Side-chain preferences of a nanobody modelled against an archaeal cupin

A glutamate on a surface loop marks the site considered here, on a cupin type-2 domain-containing protein from Archaea. The starting nanobody approaches this residue with both CDR1 and CDR3, while CDR2 lies across neighbouring strands. All structures and binding effects described below, however plausible, come from computation and have not been measured.

Target sequence: MSRIEVVRGSELGVGDSTQGIIRRKAFDSETAIVSLSQVAPGIVSGWHHHGTRQLYGFIVSGRLQLEYFLSKQEIADLNVGDFFYIPAELVHRDLNPNKDRELVVVNILVGSGPAVINVDSPSGKIR

Starting nanobody: EVQLVESGGGLVQPGGSLRLSCAASGFSISDALYIGWVRRAPGKGEELVAYIFMIIGFTDYADSVKGRFTISADISKNTAYLQMNSLRVEDTAVYYCAKLENVFFISFDHWGQGTLVTVSS

Folding the sequences together gives this model.
């Protein structure tokens, strides 16, 4: 019989980290990755997407700017308490505009496949 | 006014123990993003030796002290602690309690005055 699984915040595993980003993994299953990310002040990520995975996020502390392109540049500006959704295959980049305060974000990546696919530019869109 | 007051430093022999305290006032430590201990050894820069990520209760340590030092907090007393065991001569430093906005680099907006720990025979 399946049980309710609890992962205590004080005992989160260390996930894959990149320069300026610490990831702490709560769940990593066939259908979802659930993690908490700590993003250094002033970090601007590279351009990337999540393949076939859909991303649902929540801002625990700080501020996040998500930059992406449709017909023109778009910026989603997110503050503590905001929820957000990033569709599969949408190229974007993450900015923590605060110079002293880190961003703390919960991320839920639904689906399978690679969690992050880096690209050289915003998919050749007009800049 | 945000204040942090360290205490508990002193002279101790190698292998000994000390417990540092950090009494906070002007804010609740439960509202901080991080509470941490930073040390400055003679002729060296600052080192973040331990911190509590207050939102989730996660603690972490510098490799140089991992397994020997333990950070904790008592919210009801608005006080953080650093238990230092198996002390070594290289642990000699002024120890500061800090309210930190990140753990990627050390800033000194809200630091105490420090407490001196000397480890020698």
């Amino acid at each position: 019989m399946s049980r309710i699984e609890v992962v205590r915040g004080s005992e989160l595993g260390v996930g894959d980290s990149t320069q300026g980003i610490i990831r702490r993994k709560a769940f990593d299953s066939e259908t979802a990755i659930v993690s908490l990310s700590q993003v250094a002040p002033g970090i601007v990520s590279g351009w990337h997407h999540h393949g076939t995975r859909q991303l649902y996020g929540f801002i625990v502390s700080g501020r996040l700017q998500l930059e992406y392109f449709l017909s023109k540049q778009e910026i989603a500006d997110l503050n503590v308490g905001d929820f957000f959704y990033i569709p599969a295959e949408l190229v974007h980049r993450d900015l923590n505009p605060n110079k002293d305060r880190e961003l703390v974000v919960v991320n839920i990546l639904v689906g399978s496949g690679p969690a992050v696919i880096n690209v050289d530019s915003p998919s050749g869109k007009i800049r | 006014e945000v204040q942090l007051v360290e205490s508990g430093g002193g002279l101790v022999q190698p292998g000994g123990s000390l417990r540092l305290s950090c009494a906070a006032s002007g804010f609740s430590i439960s509202d901080a993003l991080y509470i941490g201990w930073v040390r400055r050894a003679p002729g060296k820069g600052e080192e973040l030796v331990a911190y509590i990520f207050m939102i989730i209760g996660f603690t972490d340590y510098a490799d140089s002290v991992k397994g020997r030092f333990t950070i904790s907090a008592d919210i009801s007393k608005n006080t953080a602690y650093l238990q230092m065991n198996s002390l070594r001569v290289e642990d000699t430093a002024v120890y500061y309690c800090a309210k930190l906005e990140n753990v990627f680099f050390i800033s000194f907006d809200h630091w105490g005055q420090g407490t001196l720990v000397t480890v020698s025979s």

Numbering runs sequentially along each chain, without an antibody scheme, and the target's glutamate is Glu102. Each variant is built on the running best and compared with it.

The first variant, Gly57→Phe + Asn102→Pro, sharply reduces predicted binding. Originally, Gly57 in CDR2 only grazes target Ser10, while Asn102 in CDR3 rests against target Pro41 and Glu102 and hydrogen-bonds to the Asp100 backbone. Proline cannot donate such a bond, and phenylalanine adds considerable bulk. The variant cannot be placed reliably on the target, however, and neither substitution can be singled out.

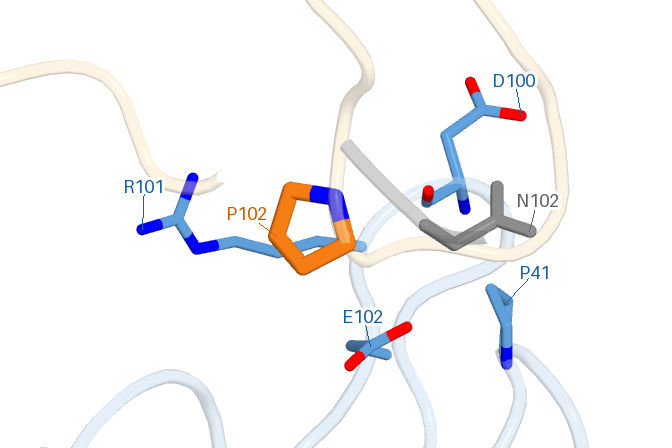
Asn102→Pro laid onto the earlier pose, with the old side chain gray, the new one orange, and target Pro41, Asp100, Arg101 and Glu102 blue. Here and below, any dashes link polar atoms that lie close in one sampled model; a bond that most other predictions lack is treated as absent in the text.

Phe58→Leu, in CDR2, improves predicted binding and becomes the running best. Leucine keeps the ring's contacts with target Ser10 and Arg24 and also reaches Leu12. A branched aliphatic side chain probably fits better between that leucine and the hydrocarbon stem of the arginine.

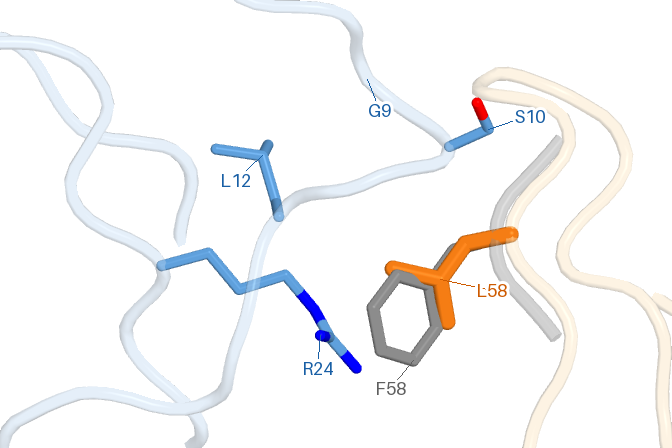
Phe58→Leu beside target Gly9, Ser10, Leu12 and Arg24.

Tyr34→His, in CDR1, is expected to help and is carried forward. The smaller ring gives up a hydrogen bond to target Gln38 but still touches and hydrogen-bonds to Glu102. Elsewhere, binder Asp60 gains a salt bridge with target Arg24, and contacts seen in the starting design return: binder Leu33 with Glu102, and binder Tyr51 with Arg24. The benefit may therefore lie in how the whole nanobody settles.

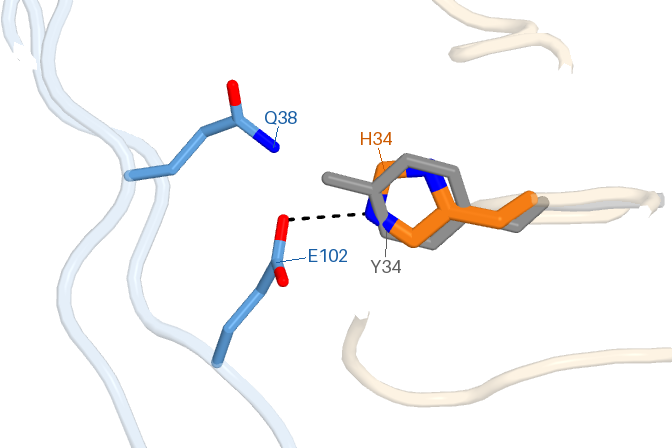
Tyr34→His with target Gln38 and Glu102.

With His34→Tyr + Phe105→Ser, predicted binding is greatly reduced. Tyrosine recovers its bond to target Gln38, but binder Leu33 leaves Glu102. In CDR3, Phe105 lies against target Pro41, whereas serine finds no lasting partner. Undoing the histidine presumably explains part of the decline, and removing a ring from the proline's nonpolar surface plausibly adds to it.

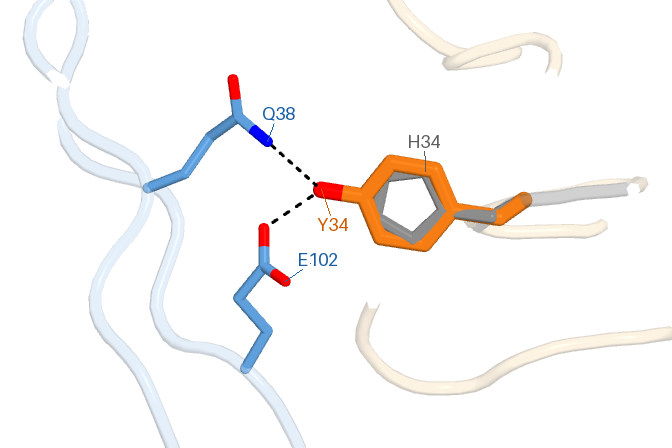
His34→Tyr with target Gln38 and Glu102.

Phe53→Tyr, in CDR2, is expected to hurt badly. Both rings contact target Leu36, Gln38 and Val104, so the contacts alone do not explain the result. One possibility is that the hydroxyl is buried on this largely nonpolar strand surface without a hydrogen-bonding partner.

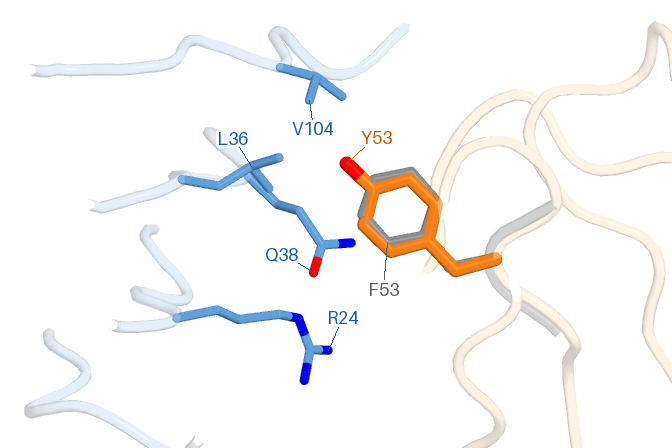
Phe53→Tyr among target Arg24, Leu36, Gln38 and Val104.

Phe53→Leu + Glu101→Lys improves predicted binding, and both substitutions enter the running best. Leu53 retains only the contact with target Gln38. In CDR3, binder Glu101 has by this stage lost its initial salt bridge to target Arg101 and offers just a backbone hydrogen bond to Glu102. Lysine preserves that bond and forms a salt bridge with target Asp100, although it also lies against the like-charged Arg101.

The effects spread further. Binder Asp109 now pairs with target Arg101, perhaps offsetting the repulsion, binder Leu33 moves from Glu102 to target Ser61 and Val104, and binder Leu58 loses touch with target Ser10. The new charge pairs are an attractive explanation, but the gain cannot be assigned to either substitution alone.

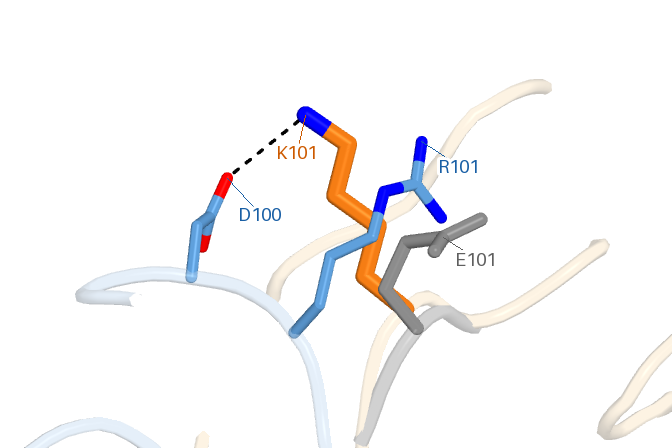
Binder Glu101→Lys facing target Asp100 and Arg101.

Phe104→Tyr causes a large fall in predicted binding. This CDR3 phenylalanine occupies a pocket lined by target Gly20, Ile22, Gln38, Val39, Ala40 and Glu102. Tyrosine keeps most of that lining but trades packing against Gln38 for a hydrogen bond to its backbone. The bond apparently fails to repay the cost of stripping water from a hydroxyl and fitting it into a snug space.

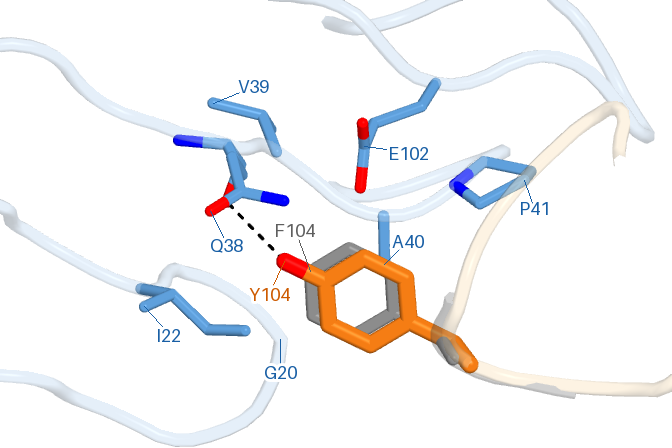
Phe104→Tyr among target Gly20, Ile22, Gln38, Val39, Ala40, Pro41 and Glu102.

Tyr51→Phe leaves predicted binding essentially unchanged, and the running best keeps tyrosine. Without its hydroxyl, this CDR2 residue loses a hydrogen bond to target Arg24 and only brushes Arg24 and Gln38. The bond seems dispensable, possibly because binder Asp60 already engages the arginine.

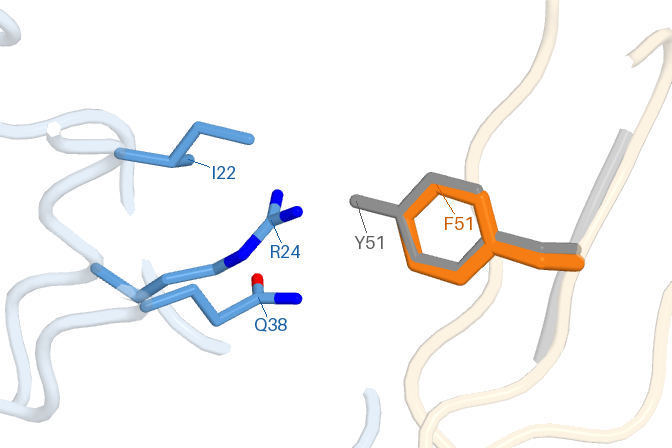
Tyr51→Phe near target Ile22, Arg24 and Gln38.

For His34→Tyr + Phe104→Trp, predicted binding is much reduced. Tryptophan reaches target Ile21 and hydrogen-bonds to Glu102, but lacks phenylalanine's packing against Gln38 and Val39. Binder Tyr34 and Tyr51 both gain hydrogen bonds to Gln38, while binder Leu33 and Leu53 lose their packing. The larger ring may unseat its neighbours, though its effect is entangled with the return of the less favoured tyrosine.

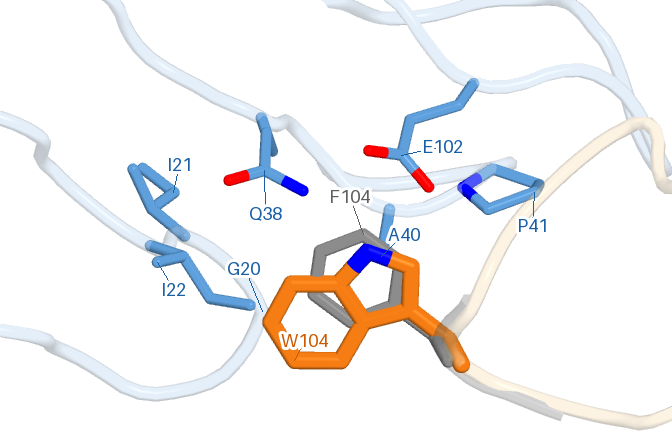
Phe104→Trp among target Gly20, Ile21, Ile22, Gln38, Ala40, Pro41 and Glu102.

Leu58→Asp is expected to hurt severely. Aspartate stays against target Arg24 and forms a salt bridge with it, but gives up Leu12. Nonpolar contact appears to be worth more here than another charge pair, particularly with an arginine that has an acidic partner in the running best.

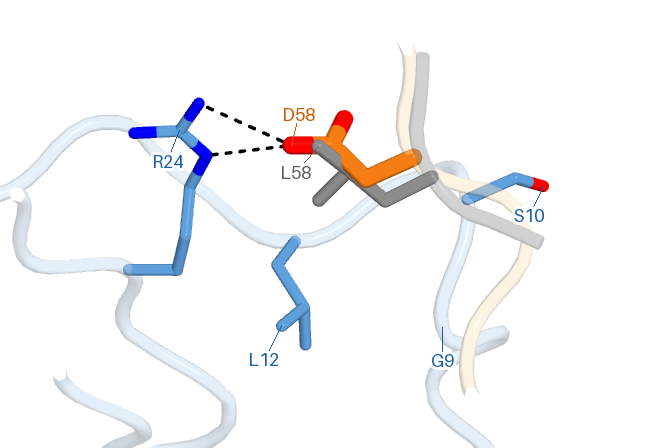
Leu58→Asp beside target Gly9, Ser10, Leu12 and Arg24.

Ile55→Val, in CDR2, makes no appreciable difference to predicted binding, so isoleucine stays. Either side chain rests on target Val60, which suggests that the extra carbon of isoleucine contributes little.

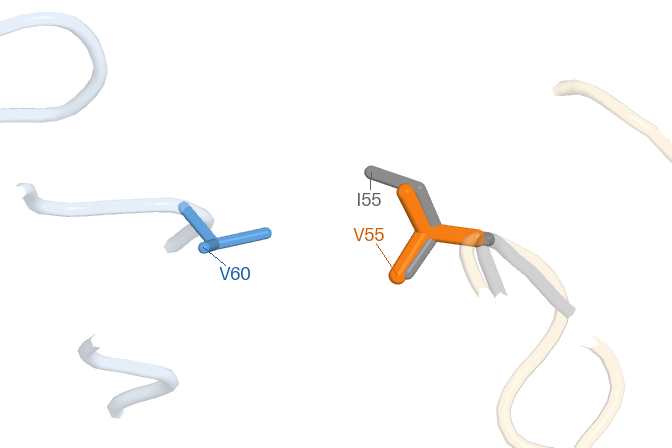
Ile55→Val against target Val60.

With Leu33→Phe, in CDR1, predicted binding drops steeply. The ring keeps leucine's contacts with target Ser61 and Val104 and adds Val60, so no lost contact accounts for the drop. A rigid, bulkier side chain may be hard to accommodate against these strands even though it touches more of them.

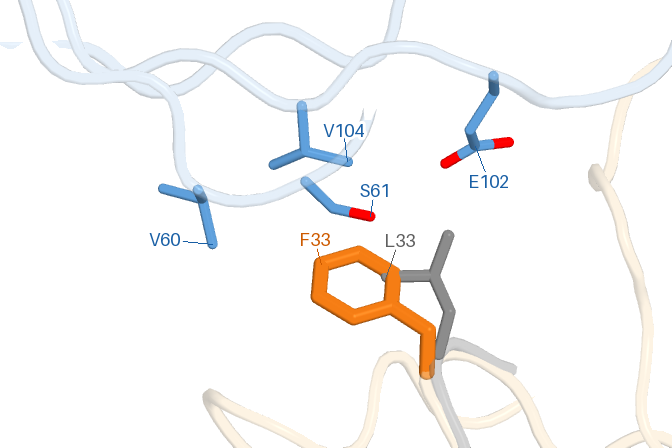
Leu33→Phe with target Val60, Ser61, Glu102 and Val104.

Leu58→Ser + Phe105→Tyr reduces predicted binding. Serine touches target Arg24 but no longer reaches Leu12, and the salt bridge from binder Asp60 to Arg24 disappears. Tyr105 maintains phenylalanine's contacts with target Pro41 and Asp100 and adds a hydrogen bond to the Lys99 backbone. The visible losses thus cluster around position 58, although this pair alone cannot establish the cause.

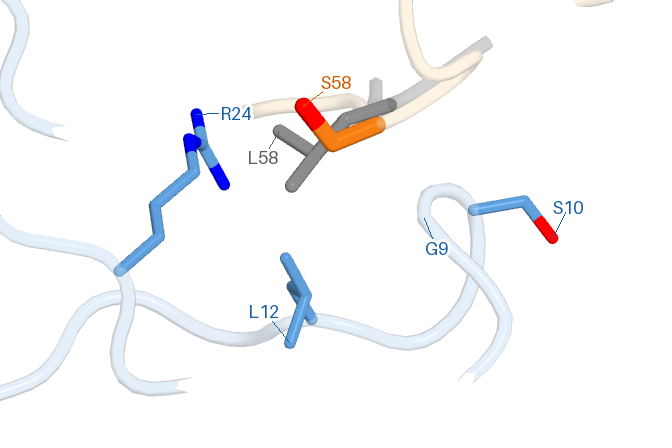
Leu58→Ser beside target Gly9, Ser10, Leu12 and Arg24.

When Phe105→Tyr is made by itself, predicted binding is about the same, and the substitution is not retained. The ring remains on target Pro41 and bonds to the Lys99 backbone, while its contact with Asp100 lapses. Either aromatic residue seems acceptable, which points to Leu58→Ser as the harmful part of the preceding variant.

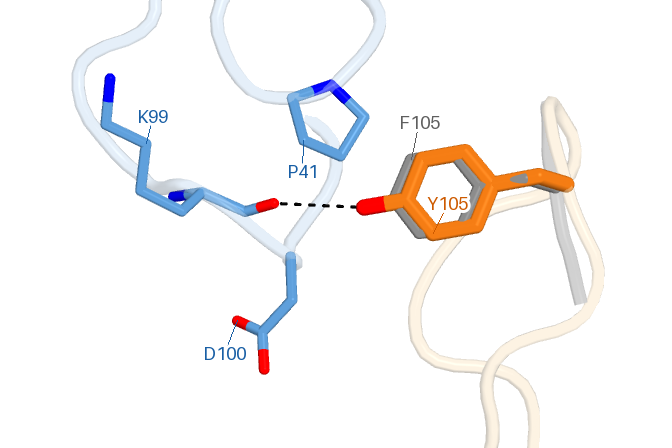
Phe105→Tyr with target Pro41, Lys99 and Asp100.

Leu53→Tyr strongly reduces predicted binding. Tyrosine extends the contact from target Gln38 to Leu36 and Val104, and binder Leu58 regains target Ser10, but binder Leu33 separates from target Ser61. Tyrosine fares poorly here whether it replaces phenylalanine or leucine, strengthening the inference that this surface does not suit a hydroxyl-bearing ring.

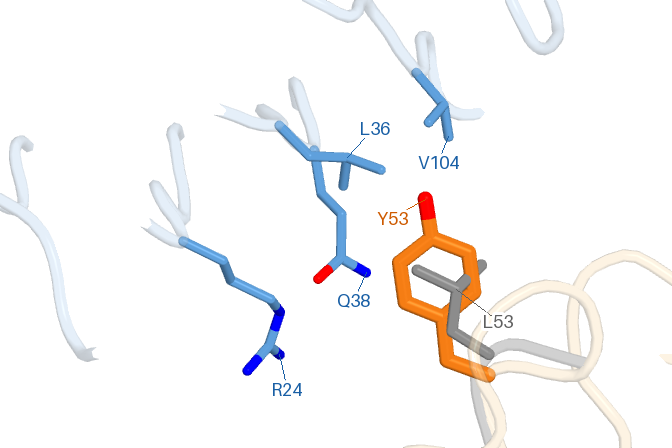
Leu53→Tyr among target Arg24, Leu36, Gln38 and Val104.

The best design overall carries Tyr34→His + Phe53→Leu + Phe58→Leu + Glu101→Lys. Its predicted binding is greatly improved over the starting nanobody, and its interface is modelled with confidence.

Final nanobody: EVQLVESGGGLVQPGGSLRLSCAASGFSISDALHIGWVRRAPGKGEELVAYILMIIGLTDYADSVKGRFTISADISKNTAYLQMNSLRVEDTAVYYCAKLKNVFFISFDHWGQGTLVTVSS

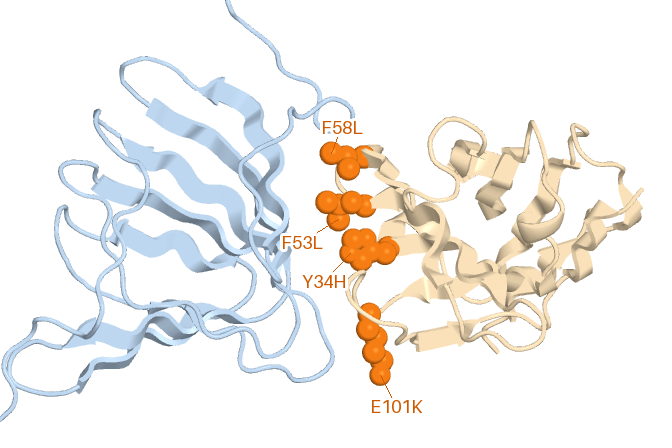
The whole final complex, with the target pale blue, the binder pale orange and the side chains that differ from the start as orange spheres.

Taken together, the predictions favour a binder whose CDR3 places phenylalanine at position 104 in the pocket around target Ile22 and Val39, and phenylalanine or tyrosine at 105 against target Pro41. Target Glu102 is held by binder His34 and the backbone of residues 101 and 103, with binder Asn102 alongside. The favoured charge arrangement pairs binder Lys101 with target Asp100, Asp109 with target Arg101, and Asp60 with target Arg24, although the lysine is supported only in combination with Leu53.

Across the rest of the site, the models prefer aliphatic side chains of moderate size: leucine at binder positions 33 and 53, leucine at 58 to reach target Leu12, and isoleucine or valine at 55. The hydroxyl at 51 appears optional. They disfavour tyrosine at 34, 53 and 104, phenylalanine at 33 and short polar residues at 58. Phenylalanine at 57, proline at 102, tryptophan at 104 and serine at 105 are suspect, but appear only in paired substitutions. On this target, an added hydrogen bond or salt bridge is not expected to compensate for disturbing a well-fitted nonpolar side chain.